The target is (R)-mandelonitrile lyase from Granulicella tundricola: MEIKRVGSQASGKGPADWFTGTVRIDPLFQAPDPALVAGASVTFEPGARTAWHTHPLGQTLIVTAGCGWAQREGGAVEEIHPGDVVWFSPGEKHWHGAAPTTAMTHLAIQERLDGKAVDWMEHVTDEQYRR

The starting design is a 71-residue minibinder: DRELRRAVEAELAVLRPEREPLRRRLRELERAAREEGDDSPENRRARERLRRMIKANMDKFDAIASLIYPL

Predicted structure:
Amino acid sequence: MEIKRVGSQASGKGPADWFTGTVRIDPLFQAPDPALVAGASVTFEPGARTAWHTHPLGQTLIVTAGCGWAQREGGAVEEIHPGDVVWFSPGEKHWHGAAPTTAMTHLAIQERLDGKAVDWMEHVTDEQYRR
Amino acid sequence: DRELRRAVEAELAVLRPEREPLRRRLRELERAAREEGDDSPENRRARERLRRMIKANMDKFDAIASLIYPL
């Protein structure tokens, strides 16, 4: 049994390579081998969002605060709220972030496949973000 | 680990500045092809080479950053 104590892991600024706007990443866990699952809490300032991306084994989001937006390629932008659980299927191109006027925090949980948990693609433009 | 985070952040700080001039040059060649009709075989080869270089840099960035940002 391993307990990750609050405050034992440093917060990081989400790199501009993966995000638009201001994002804080709070690592939660990275399972030791042979497990391949990892998770973080991610906080988006209003208007901030991920780039378009895929996860080879999918991704689970659990919204914990604020008001979020998420969209899969070819779908509508969906509003997500605290308590919502979002599942993105393997290979499903998507993005997520905060609504324009309200911050959002979610947990993100995904698995590595062949050393890789994510494929980051192009940034979401303001035009795409506004629907 | 603090040492790991510091090492990762130092490597990322090198990769990002290496990528920016490549992206700027690619945008210039793409604009020339779209707006000025300069879509020569030489321009196409240059765009392909720049795209490969940018992708290699991003793949390295993502692999290294994933060591401390479990996303």

The site combines a target loop carrying P15, D17, W18 and F19 with neighbouring strands carrying I25, P27, A40 and Q110. The binder's first helix offers arginines to target D17, its second helix lies against target W18, and its tail, Y69, P70 and L71, reaches across loop and strands.

Every structure and binding verdict here comes from computation, not experiment. Each design is made from the best so far, called the reference, and mutations are always in the binder.

The first design is L12M+R16S+R19K+Y69F. At the start, L12 has no steady contact, R16 and R19 form salt bridges with target D17, and Y69 rests against target G12, P15, W18 and I25. Judged against the starting design, the predicted hold on the target is far firmer, and this becomes the reference.

M12 now reaches target P15, while S16 hydrogen bonds to target D17 and K19 keeps the salt bridge. F69 covers the same patch as the tyrosine. Extra nonpolar packing and the loss of a hydroxyl from a greasy patch may both help, though no single mutation can take the credit.

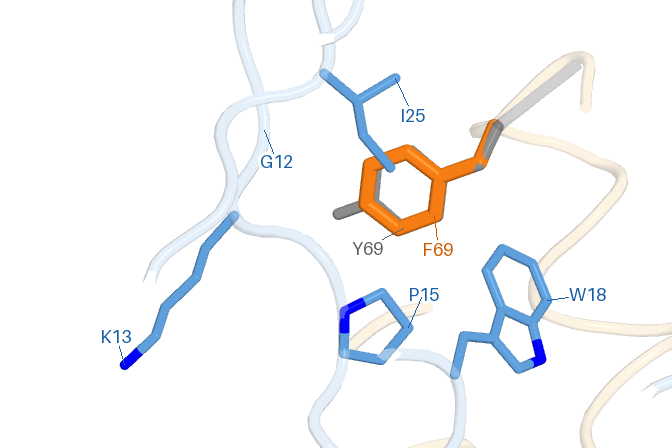
Y69F beside target G12, K13, P15, W18 and I25, with the old side chain gray, the new one orange and target residues blue. Here and below, any dashes link polar atoms that lie close in one sampled model; the text counts only contacts that most of the models share.

Next, D59W+A65M replaces an aspartate paired with target K116 and an alanine lying against target W18. The computed verdict is strongly detrimental, so the reference stays. The binder can no longer be placed with confidence. A lost salt bridge or crowding at the target's tryptophan could be responsible.

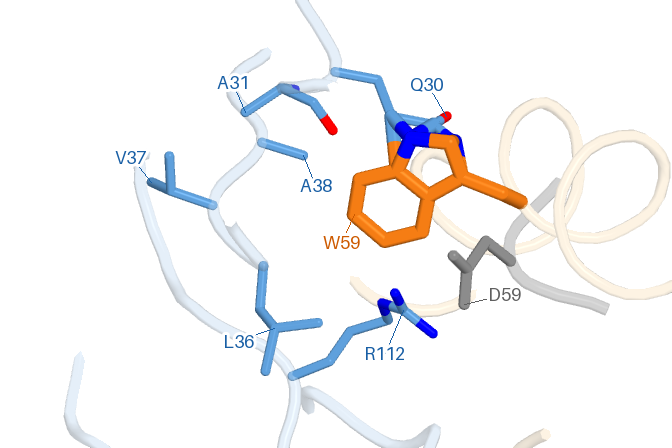
D59W, with the reference overlaid on the new pose, near target Q30, A31, L36, V37, A38 and R112.

In S16R+M58R, both original residues meet target D17, S16 by a hydrogen bond and M58 by packing. The modelled interface binds worse, and the pair is dropped. R16 forms a salt bridge with target D17, but R58 finds no steady partner. M12 also leaves target P15, and D59 loses target K116. The new charge pair apparently cannot repay those losses.

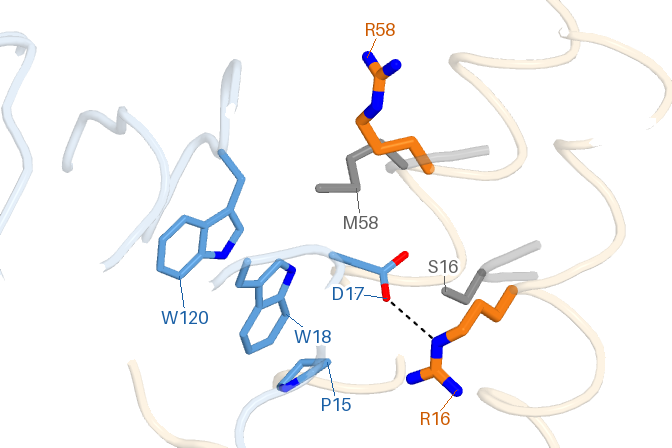
S16R+M58R with target P15, D17, W18 and W120.

D1S+R2E+S16R+R49V changes the same hydrogen-bonding serine, along with three residues that have no lasting contact. These mutations are predicted to make the binder bind far worse, and none is kept. R16 again pairs with target D17, and D59 again loses target K116, although M58 gains target M121 and D62 gains target W120. The long arginine may shift how the helices sit, but the contacts alone do not explain so large a drop.

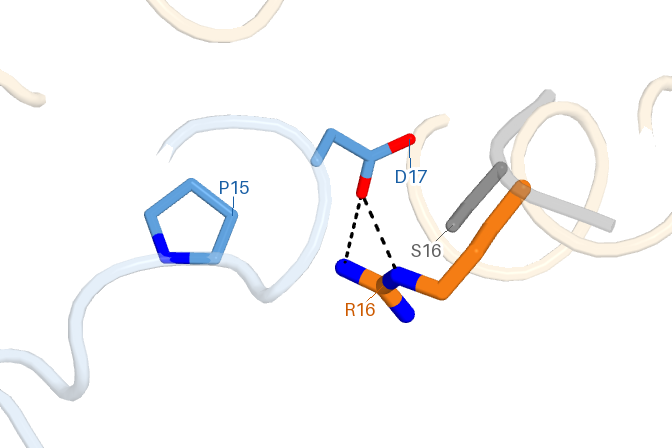
S16R beside target P15 and D17.

K19H+D62W+A65Y+S66Y introduces four rings. In the reference, K19 pairs with target D17, D62 hydrogen bonds to target W18, A65 rests on that tryptophan, and S66 grazes target W18 and Q30. The expected hold is far looser than that of the reference, which stands. No reliable pose emerges, plausibly because three bulky side chains on the second helix keep it from lying close to the target.

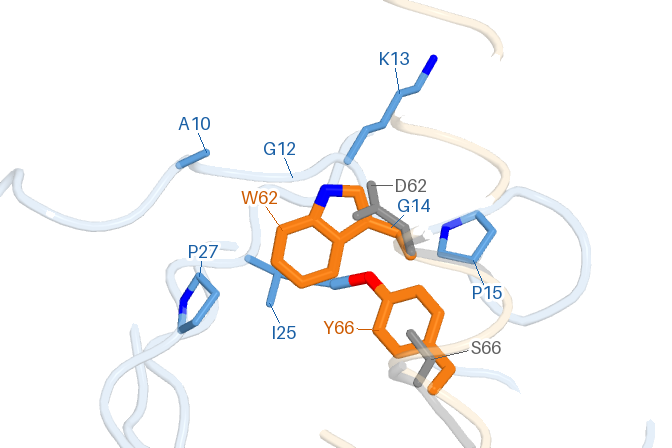
D62W+S66Y, with the reference overlaid on the new pose, near target residues including G12, P15, I25 and P27.

D59W+L71I alters the partner of target K116 and the terminal leucine, which nestles against target W18, F19 and I25. The prediction rates the pair as highly detrimental, and it is discarded. The binder's placement is uncertain. Both designs with D59W have fared badly, which casts suspicion on it, but isoleucine branches closer to the backbone than leucine and may also fit poorly.

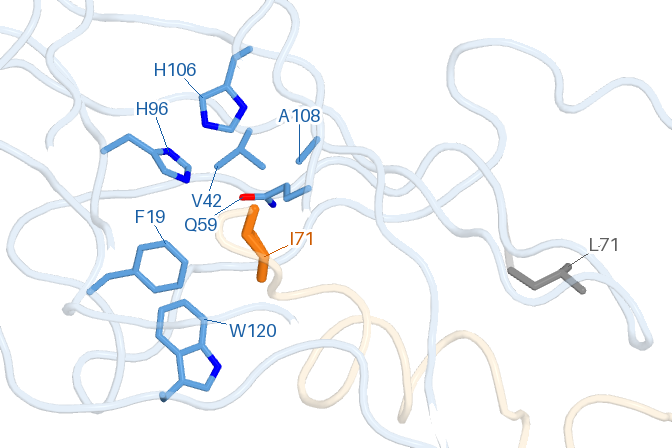
L71I, with the reference overlaid on the new pose, near target residues including F19, V42, H106, A108 and W120.

With S16Y+I68V+F69S+L71Q, the changes fall mostly at the C-terminal end. Beforehand, S16 bonds to target D17, I68 brushes target P27, and F69 and L71 together cover target G12, P15, W18, F19 and I25. In the model this interface binds far worse, leaving the reference in place. There is no dependable pose to inspect, but turning two hydrophobic residues polar probably removes much of the tail's packing.

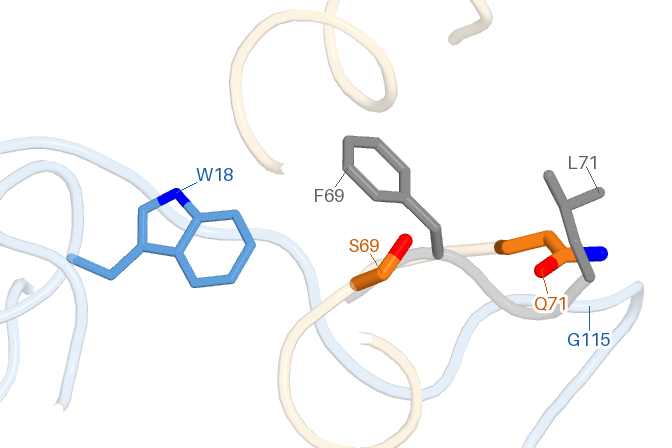
F69S+L71Q with target W18 and G115.

R24A+D62T replaces an arginine with no steady contact and the aspartate that hydrogen bonds to target W18. The pair is expected to make the binder bind better, and both mutations enter the reference.

T62 keeps the hydrogen bond and adds packing against target W18 and W120. Nearby, K55 gains a salt bridge to target D119, although D59 also comes close to that like charge. Threonine offers both a hydroxyl and a methyl group, which likely suits these aromatic surroundings better than a carboxylate. A contribution from R24A cannot be excluded.

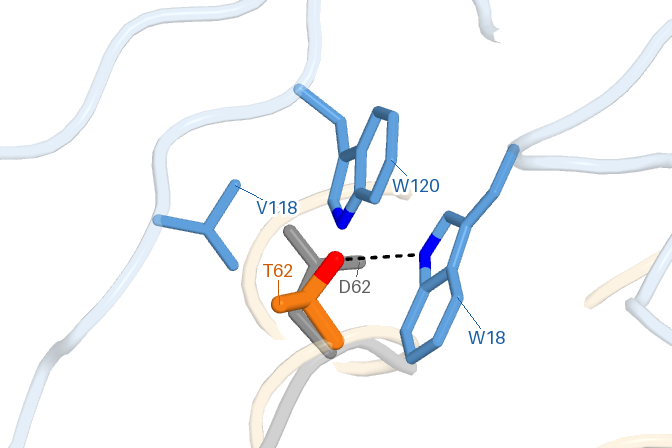
D62T with target W18, V118 and W120.

Then comes S16R+R23L+D59Q+L71F. Here S16 bonds to target D17, R23 skims target H123, D59 sits near target D119, and L71 contacts target W18, F19 and I25. Against the updated reference, the computed hold is far looser, so nothing carries forward. The pose is too uncertain to assign contacts. Phenylalanine may be too large for the leucine's place, and S16R is again a suspect.

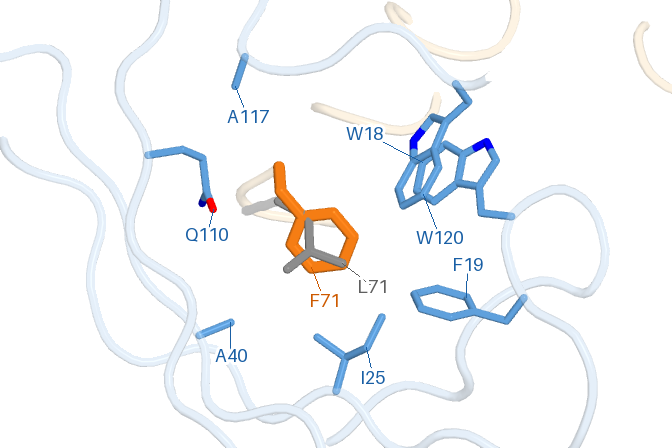
L71F among target W18, F19, I25, A40, Q110, A117 and W120.

P17A+R34D changes two residues in the binder's first helix, neither in steady contact with the target. The predicted effect is inconsequential, and the reference is retained. The new side chains also stay off the target, which may explain the tolerance. F69 loses its contact with target P15 and L71 with target F19, at no evident cost.

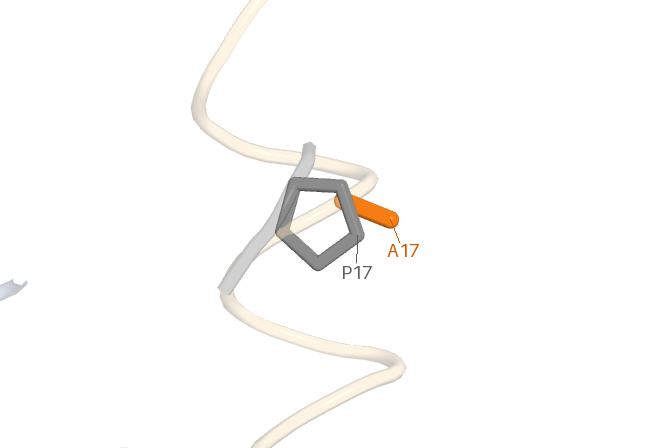
P17A in the binder, with no target residue close enough to draw.

R23N+F69M+P70Q+L71I rewrites the tail and a residue that lightly touches target H123. F69 and L71 cover the patch around target W18 and I25, while P70 rests on target P27 and makes a backbone hydrogen bond to target Q110. The resulting interface is predicted to bind far worse and is set aside. No trustworthy pose is found. Methionine and isoleucine are still hydrophobic, so side-chain shape, or the stiffness of proline, may matter as well.

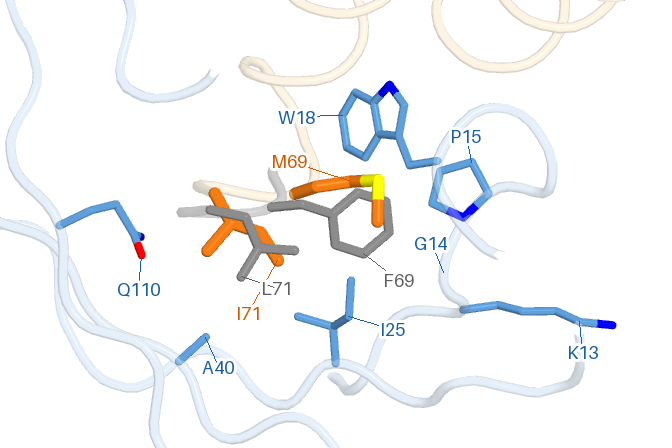
F69M+L71I with target K13, G14, P15, W18, I25, A40 and Q110.

P17A+I54V changes one residue in each helix, both without a steady target partner. By computation, the binder binds about the same, and neither mutation is adopted. A17 and V54 stay out of contact. Elsewhere P70 gains target G39, F69 loses target P15, and K55 moves away from the like charge of target K116. These small shifts may simply cancel.

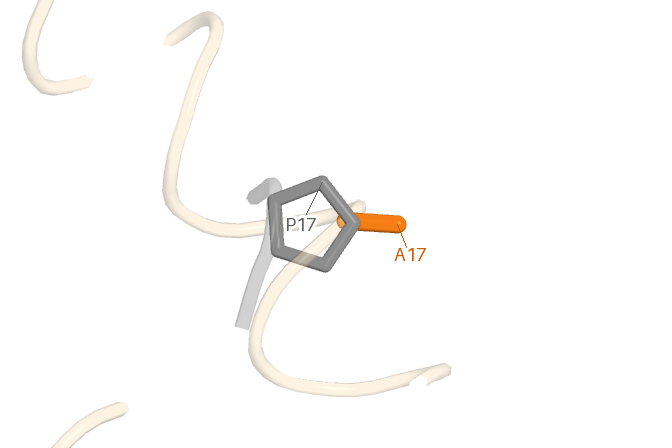
The binder's P17A site, with no target residue within drawing range.

E30N+R34D+S40T+I64V changes four binder residues that make no regular contact with the target. Its modelled hold is slightly firmer than the reference's, so it takes over that role. The new residues do not engage the target either, but S66 gains a backbone hydrogen bond to target Q30, and P70 settles against the same glutamine. The benefit seems indirect, perhaps a small adjustment in how the binder sits.

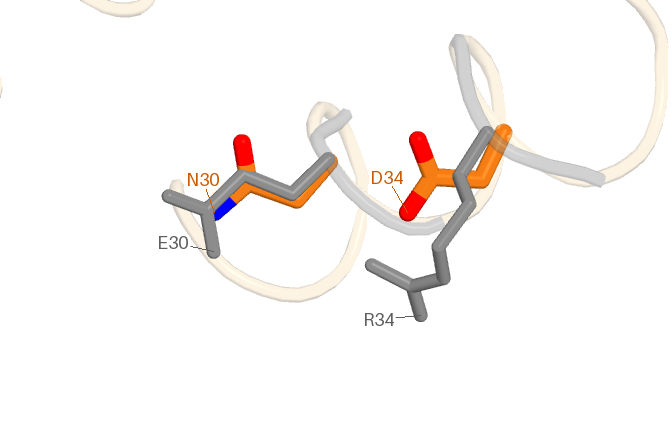
E30N+R34D in the binder, with no target residue near enough to show.

R5K+S16K+M58F+A65L involves both helices. R5 hydrogen bonds to the backbone of target S11, S16 bonds to target D17, M58 lies against target D17 and W120, and A65 meets target W18. The computed verdict is severely detrimental, and the reference is unchanged. With no credible pose, the cause is unclear, though larger side chains at binder positions 16, 58 and 65 could overfill a close-fitting interface.

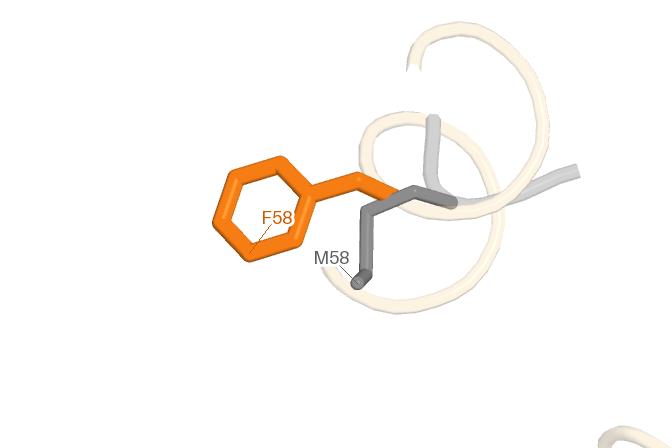
M58F, with the reference overlaid on the new pose and no target residue close enough to draw.

P17A+R23E+L29A+E35D stays within the first helix. Of the original residues, only R23 reaches the target, making a glancing contact with its H123. The mutations are predicted to make the binder bind slightly worse, and they are left behind. None of the replacements makes a steady contact. K19 loses its packing against target D17, S66 its bond to target Q30, and F69 its contact with target P15, suggesting a mild, indirect loosening.

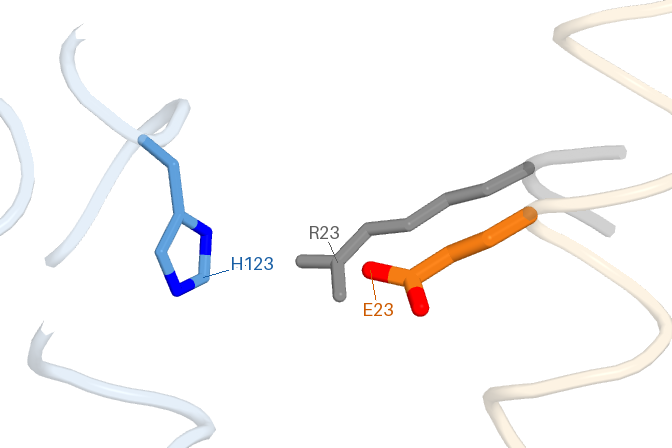
R23E with target H123.

The best design overall is therefore the reference established by E30N+R34D+S40T+I64V, which also carries L12M+R16S+R19K+Y69F and R24A+D62T. It has a confidently modelled interface and is predicted to bind far better than the start.

Its sequence is: DRELRRAVEAEMAVLSPEKEPLRARLRELNRAADEEGDDTPENRRARERLRRMIKANMDKFTAVASLIFPL

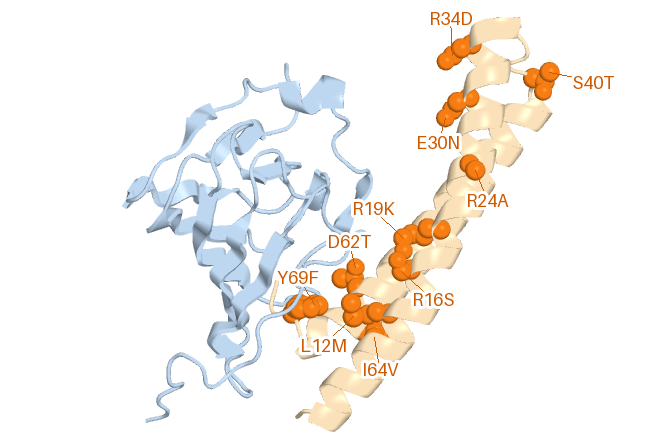
The final complex, with the target pale blue, the binder pale orange and side chains that differ from the start as orange spheres.

For this target, the predictions favor a snug, mostly nonpolar surface around its P15, W18, F19 and I25. The binder supplies that with aromatic F61 and F69, aliphatic M12 and L71, and a small A65. T62 adds both a hydrogen bond and packing at target W18, and joins M58 against target W120. P70 seats the tail on the strands, with a backbone bond to target Q110. At the polar edges, the favored arrangement is a small hydrogen-bonding S16 and a positive K19 beside target D17, with K55 facing target D119 and D59 facing target K116.

The predictions disfavor designs with long or bulky residues at binder position 16, added bulk on the second helix's contact face, or a polar or reshaped version of the F69, P70 and L71 tail. Those mutations always came in groups, so the warnings describe patterns and do not isolate single residues. Designs that leave the main contact residues alone change predicted binding only slightly, if at all.